# A minibinder against an Asticcacaulis plasmid stabilization protein

The binder covers a helical surface on its target, a plasmid stabilization protein from Asticcacaulis. Acidic side chains line one part of this surface, beside a stretch where nonpolar and charged residues mingle.

Target sequence: MMVFITRQALADLEDIADFIAQDSPVQAVRFALELKGFCLGLGDRPRGYAQIEGLGEFRRAPYGNYSVFYRLAGADLRISRILHSARLVNADILTD

Starting binder, 94 residues: SKEKKFKKLIKQIEEFVEALEKDDNPEIRKAAKEVMEVVKKYNTPEFAEKLLEKLEDLEEVLEEAGATRVARNYIKALKDALKKIIEEEEEEED

Backbone model:
């Protein structure tokens, strides 16, 4: 299944990398590449993670301390947000 | 110590380009590999200037590819550190 990373999800990735870079720029680069690869790999098993109760079509894939939120849109998998796992989430924060 | 500073910087450059050799963009991977090849031969002042040239090439590729802010900022910091070492070496010869 083709994976699209939205503008907001890309901005989330940049913000996460910036946060890690305060400690180590190299670790930030490595983590950003690994997380992007994880997102792209969700296309191999698009229904591997359950839909979130109360949030309609959205699914959550955990990666370390972060959660990758995505939905299936026709033939495509769309990465909507990438957020710290402790963050409270509602439909407004997940919409494109 | 200048030698200690240089060895530390070389290790930082190695770690950075090693990460970039795994980038999904083939032009970034190619430019990172060229830096790694030069880093393996880092025992003369002529080498330091050649390394700076390759870092400048890599920086251009990172900018054109739209690499992360972290990658674009860190390459600048590495270049600046190398330039300072080259400048300090020239001042001591006088």
């Amino acid at each position: 299944m083709m994976v699209f990373i939205t503008r907001q999800a890309l901005a989330d990735l940049e913000d996460i990398a910036d946060f890690i870079a305060q400690d180590s720029p190299v670790q930030a680069v490595r983590f950003a590449l690994e997380l992007k690869g994880f997102c792209l790999g969700l296309g191999d098993r698009p229904r591997g993670y359950a839909q979130i109760e109360g949030l309609g079509e959205f699914r959550r894939a955990p990666y370390g301390n972060y959660s990758v939120f995505y939905r299936l849109a026709g033939a495509d998998l769309r990465i909507s947000r990438i957020l710290h796992s402790a963050r409270l989430v509602n439909a407004d924060i997940l919409t494109d | 110590s200048k030698e200690k500073k240089f060895k530390k910087l070389i290790k930082q450059i190695e770690e950075f380009v090693e990460a970039l050799e795994k980038d999904d963009n083939p032009e970034i991977r190619k430019a990172a590999k060229e830096v790694m090849e030069v880093v393996k031969k880092y025992n003369t002042p002529e080498f330091a200037e050649k390394l700076l040239e390759k870092l400048e090439d890599l920086e251009e590729v990172l900018e054109e590819a739209g690499a992360t802010r972290v990658a674009r900022n860190y390459i600048k910091a590495l270049k600046d550190a190398l330039k300072k070492i080259i400048e300090e070496e020239e001042e001591e010869e006088d």

All structures and outcomes here are predictions from computation, untested by experiment. Each trial makes its swaps on the best design so far, called the reference. Residues belong to the binder unless marked as the target's.

## Helix 4 and the loop after helix 1

Problem: Is the variant with R69Y and Y74W predicted to be a stronger binder than the reference, or a weaker one?

Solution: A much weaker one. In helix 4, R69 forms salt bridges with target D15 and D18, and rests against target E14 with a backbone hydrogen bond. Y74 lies on target P25 and V26. The variant has no reliable placement; lost charge, added bulk or both could be responsible.

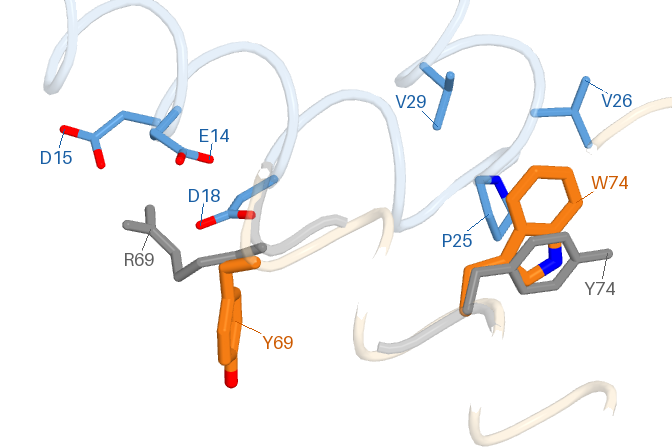
R69Y and Y74W overlaid on the reference pose near target E14, D15, D18, P25 and V26, with old side chains gray, new ones orange and target residues blue. In every panel, a dashed line is a polar contact in that particular model; a bond that most other predictions lack is treated as absent in the text.

Problem: What consequence does V70D have for predicted binding?

Solution: It becomes far weaker. V70 nestles among target A17, A21, P25 and A28, and with aspartate the model cannot dock the binder convincingly. Burying a charge in this nonpolar hollow is probably costly.

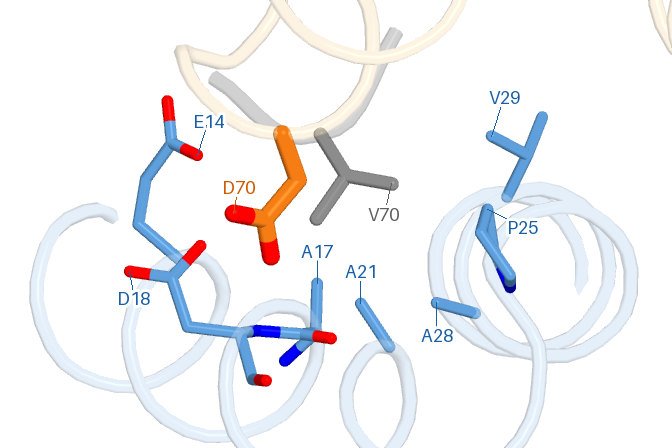
V70D overlaid on the reference pose, by target A17, A21, P25 and A28.

Problem: Would you expect the N25S variant to bind less or more avidly than the reference?

Solution: About equally, in the prediction. Neither asparagine nor serine keeps hold of the target from this loop position. N25 stays.

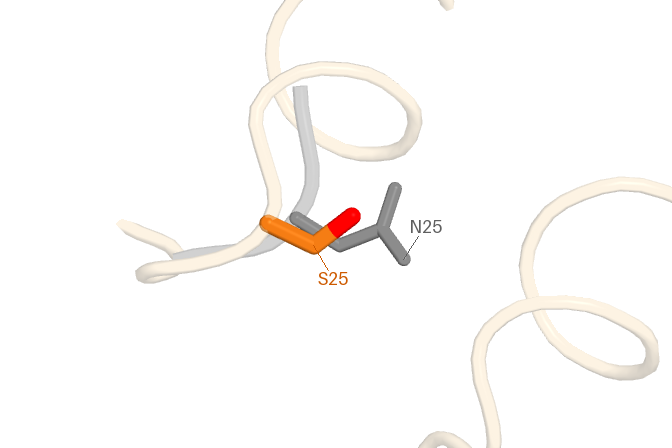
N25S, with no target residue close enough to draw.

Problem: Would E15Q with R69F help or hurt the modelled interaction?

Solution: Hurt, badly. E15, in helix 1, leans on target V26, while R69 pairs with the acidic patch. No trustworthy complex emerges. Phenylalanine cannot form salt bridges, a plausible cause, though the swaps are not separated.

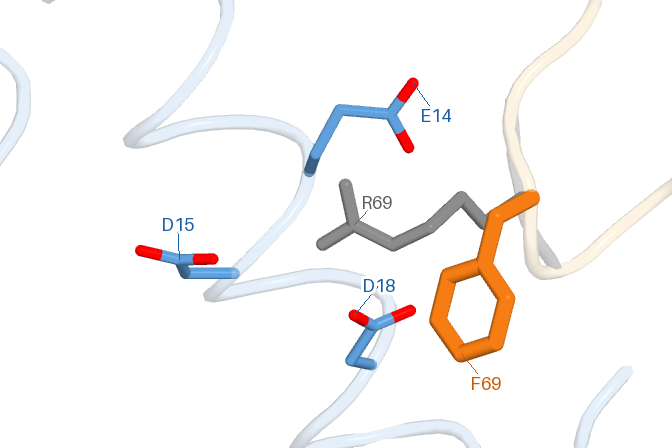
R69F overlaid on the reference pose, facing target E14, D15 and D18.

Problem: Which direction does predicted affinity move with V70W?

Solution: Sharply downward, with no dependable docking. Tryptophan is hydrophobic, but probably too large for the hollow that valine fills. Together with V70D, this suggests that both size and polarity matter here.

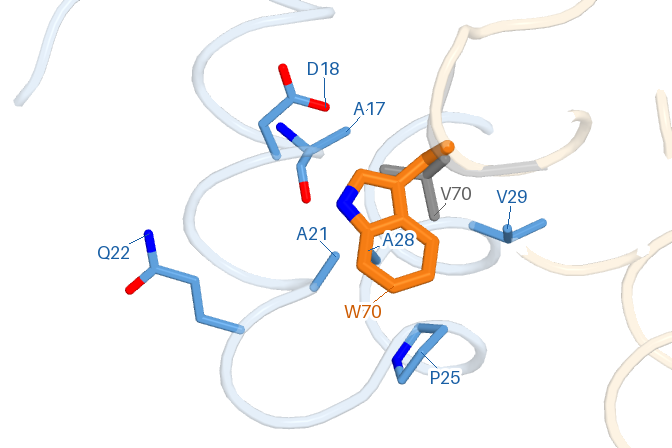
V70W overlaid on the reference pose, among target A17, A21, P25 and A28.

## Helix 1 and its neighbor, helix 4

Problem: Which better describes the K22L variant in the model, a stronger binder or a weaker one?

Solution: A stronger one. K22, at the end of helix 1, has no lasting target contact, whereas leucine settles against target L33 and E34, likely burying nonpolar surface. Elsewhere, A19 reaches target R30, D24 target L40, and V70 target V29. K22L joins the reference.

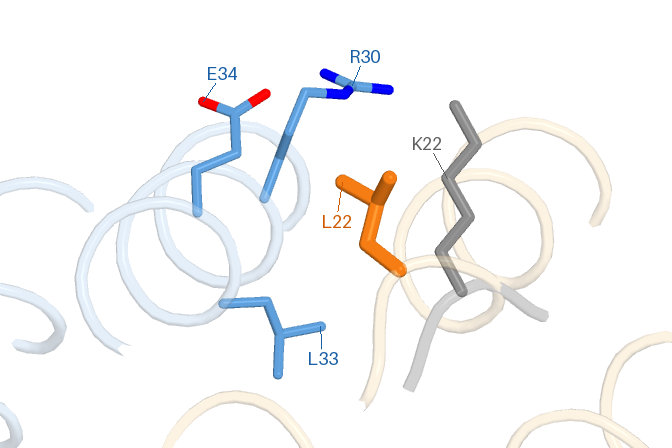
K22L beside target R30, L33 and E34.

Problem: What do E15Q and Y74A together do to computed binding?

Solution: They weaken it greatly. Q15 only grazes target V26, and A74 gives up the ring's contact with target P25 and V26, merely brushing target V29. R69 gains a salt bridge to target E14, but V70 leaves target A21 and P25. The missing ring may be what loosens this region.

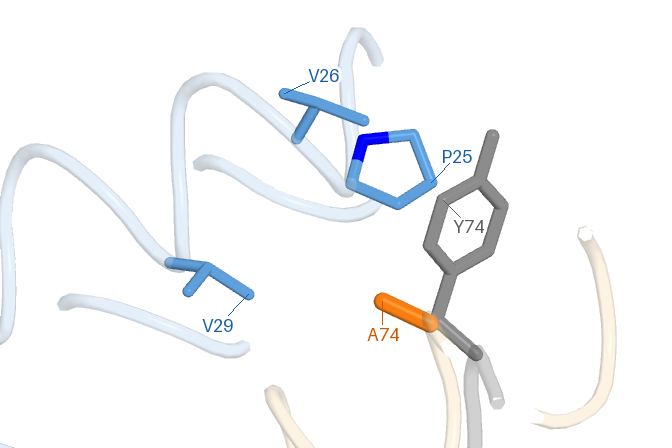
Y74A near target P25, V26 and V29.

## The entrance to helix 4

Problem: Can you tell me whether the variant with T68H and R69H is predicted to bind less or more avidly?

Solution: Far less avidly. In the loop before helix 4, H68 touches target E14 as threonine does. H69 hydrogen-bonds to target D18 but loses arginine's salt bridges and its hold on target E14. Shorter and mostly uncharged, histidine seems a poor substitute. F16 and D24 also slip off target V29 and L40, respectively.

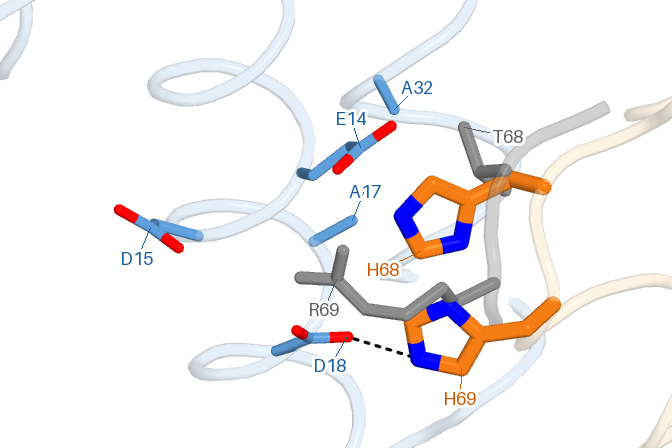
T68H and R69H near target E14, D15 and D18.

Problem: Should L20R with R69F help or hurt, according to the model?

Solution: Hurt, severely, leaving no credible binding arrangement. L20, in helix 1, lightly touches target V29 and L33. The pair puts a charge near those nonpolar residues and removes one from the acidic patch; either could be damaging.

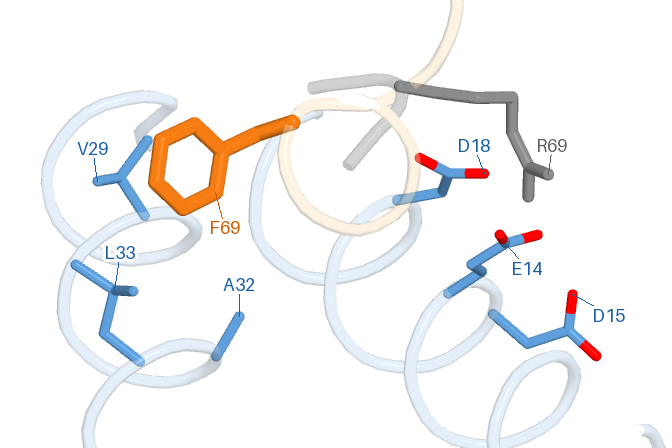
R69F with target E14, D15 and D18, and target V29, A32 and L33 also drawn.

Problem: Which way does computed affinity go with R69Q and Y74F?

Solution: Steeply down. F74 still covers target P25 and V26, and Q69 keeps the backbone hydrogen bond to target E14. The salt bridges vanish, however, and V70 loses target A21 and P25. This points toward arginine's charge, without clearing the loss of tyrosine's hydroxyl.

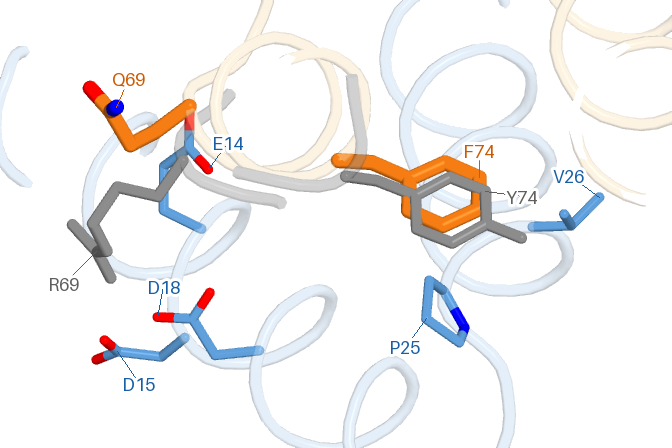
R69Q and Y74F with target E14, D15, D18, P25 and V26.

## Along helix 1 and into its loop

Problem: Do E15A and D24Y make a stronger or a weaker predicted binder?

Solution: Neither; it is roughly equivalent. A15 still meets target V26. In the loop, D24's salt bridge to target K36 and contact with target L40 give way to Y24 lying against target G37 and hydrogen-bonding to its backbone. L22 loses target E34. Gains and losses may cancel, and the reference stands.

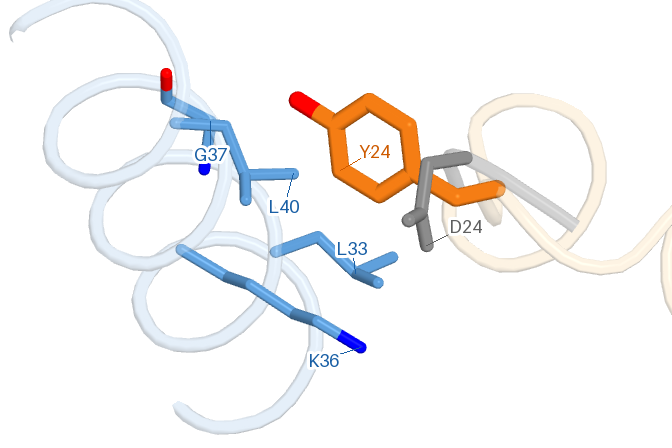
D24Y near target L33, K36, G37 and L40.

Problem: What follows for modelled binding from L22A?

Solution: It becomes weaker. Leucine spans target L33 and E34, while alanine hardly reaches target L33. F16 and V70 lose target V29, and D24 loses target L40. Leucine's benefit therefore seems to come from its nonpolar bulk, beyond simply replacing lysine.

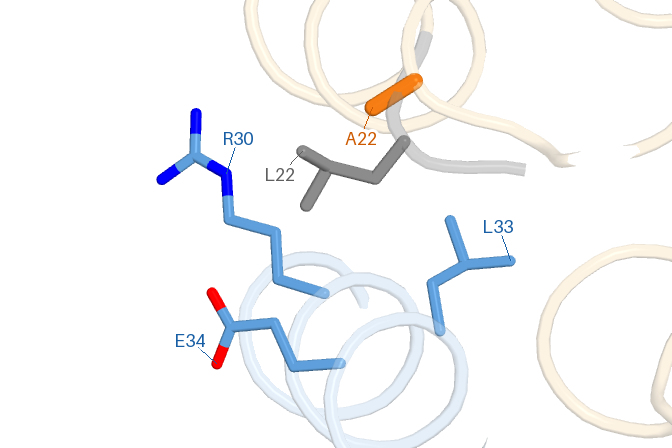
L22A beside target R30, L33 and E34.

Problem: Does the model have the variant with A19Q and A71W binding less or more avidly?

Solution: Much less avidly, and it finds no convincing fit. A19 sits against target R30, and A71, in helix 4, skims target V29. Enlarging either alanine could wedge the proteins apart.

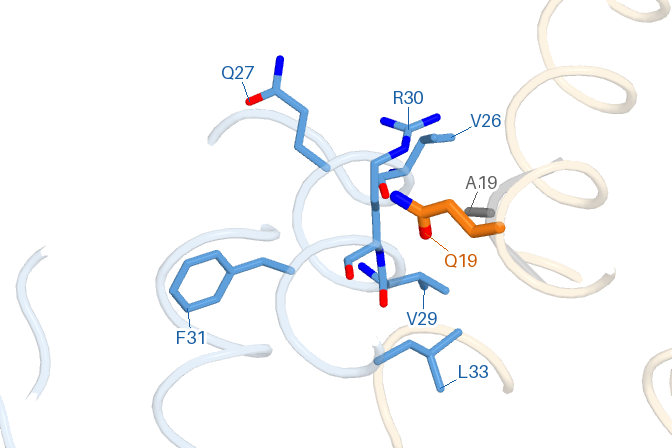
A19Q overlaid on the reference pose, near target V26, V29, R30 and L33.

## Around target V29

Problem: Are E15Q and T68L together predicted to help or hurt?

Solution: Help. Q15 keeps glutamate's contact with target V26. Where T68 touches target E14, L68 instead reaches the nonpolar target residues L13, A32 and L33, and A19 adds target V29. The new contacts suggest leucine as the cause, but neither swap is tried alone. Both enter the reference.

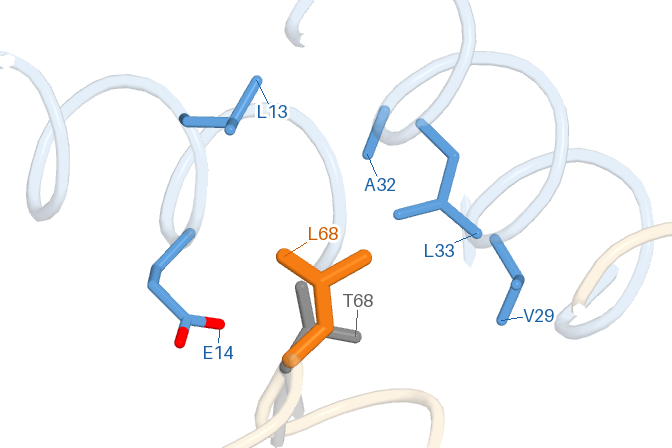
T68L among target L13, E14, A32 and L33.

Problem: Where does predicted affinity head with V17A and A71S?

Solution: It stays about level. Position 17, in helix 1, has no regular target contact with either side chain, and S71 skims target V29 as alanine does. L22 loses target L33, and V70 loses target A21 and A28, so contacts alone do not explain the tie. Neither swap is kept.

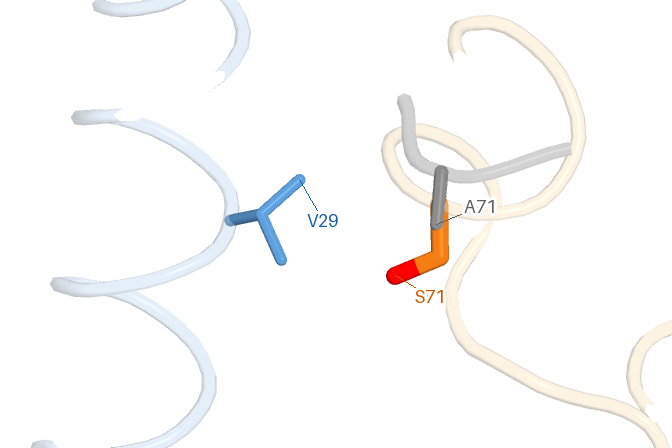
A71S next to target V29.

Problem: Is the A77L variant computed to be a stronger binder or a weaker one?

Solution: Neither, really. This helix 4 position makes no sustained target contact before or after, so the extra nonpolar surface presumably goes unused. A77 remains.

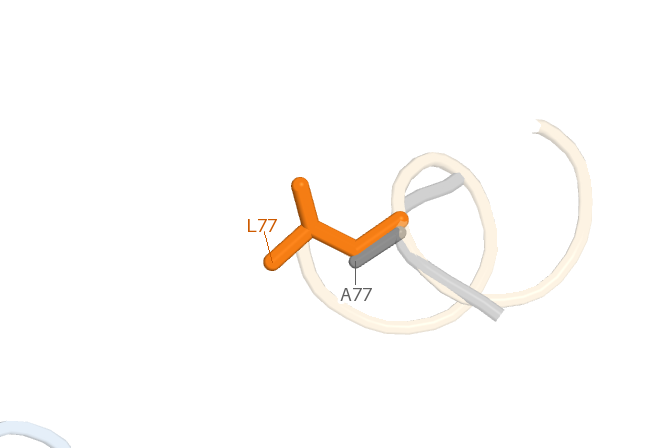
A77L, with no target residue within drawing range.

Problem: How do F16Y and A67V affect predicted binding?

Solution: They weaken it. Y16, in helix 1, rests on target V29 like phenylalanine, and loop residue 67 still only brushes target E14. L68 gains target E14 and A71 gains target V29, but L22 and L68 lose target L33, and V70 loses target A21. Disturbed nonpolar packing may explain the decline, though which swap causes it is unclear.

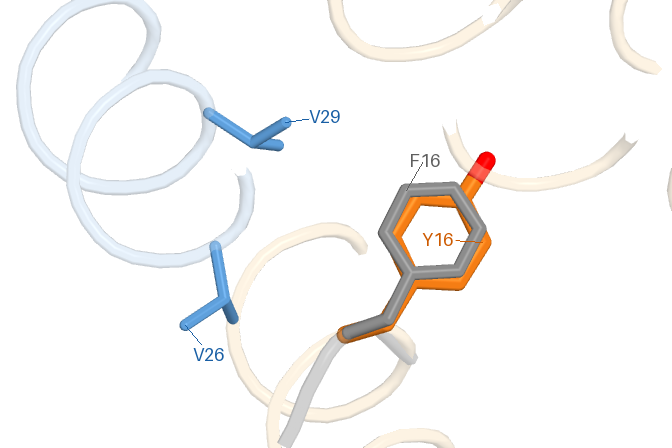
F16Y near target V26 and V29.

## What this target asks of a binder

The best design carries E15Q, K22L and T68L. It is predicted to bind far better than the starting design, with a confidently modelled interface.

Final binder: SKEKKFKKLIKQIEQFVEALELDDNPEIRKAAKEVMEVVKKYNTPEFAEKLLEKLEDLEEVLEEAGALRVARNYIKALKDALKKIIEEEEEEED

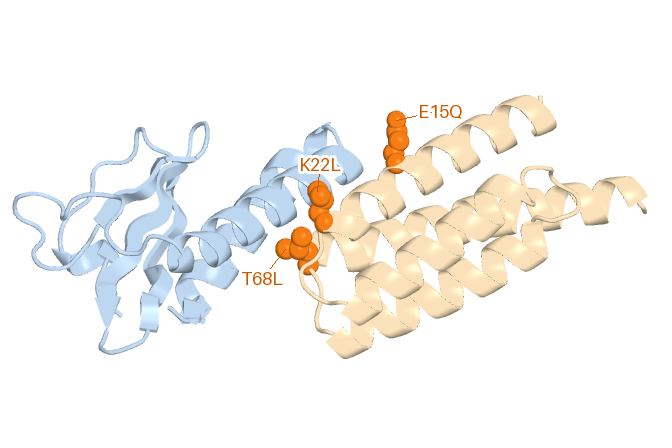
The final complex, target pale blue and binder pale orange, with side chains that differ from the start as orange spheres.

The predictions favor arginine at 69, facing target D15 and D18; every replacement fares much worse, although always alongside another swap. They favor a compact nonpolar residue at 70, in the hollow by target A17, A21, P25 and A28, and an aromatic ring at 74, over target P25 and V26. Leucines at 22 and 68 suit the patch around target L33, while F16 and the small A19 cover target V29 and R30.

Positions 15 and 24 appear more flexible, and swaps at 25 and 77, away from the target, change little. The predictions argue against charge or great bulk at 70, losing the positive charge at 69, shrinking 22 or 74, and enlarging 19 and 71 together.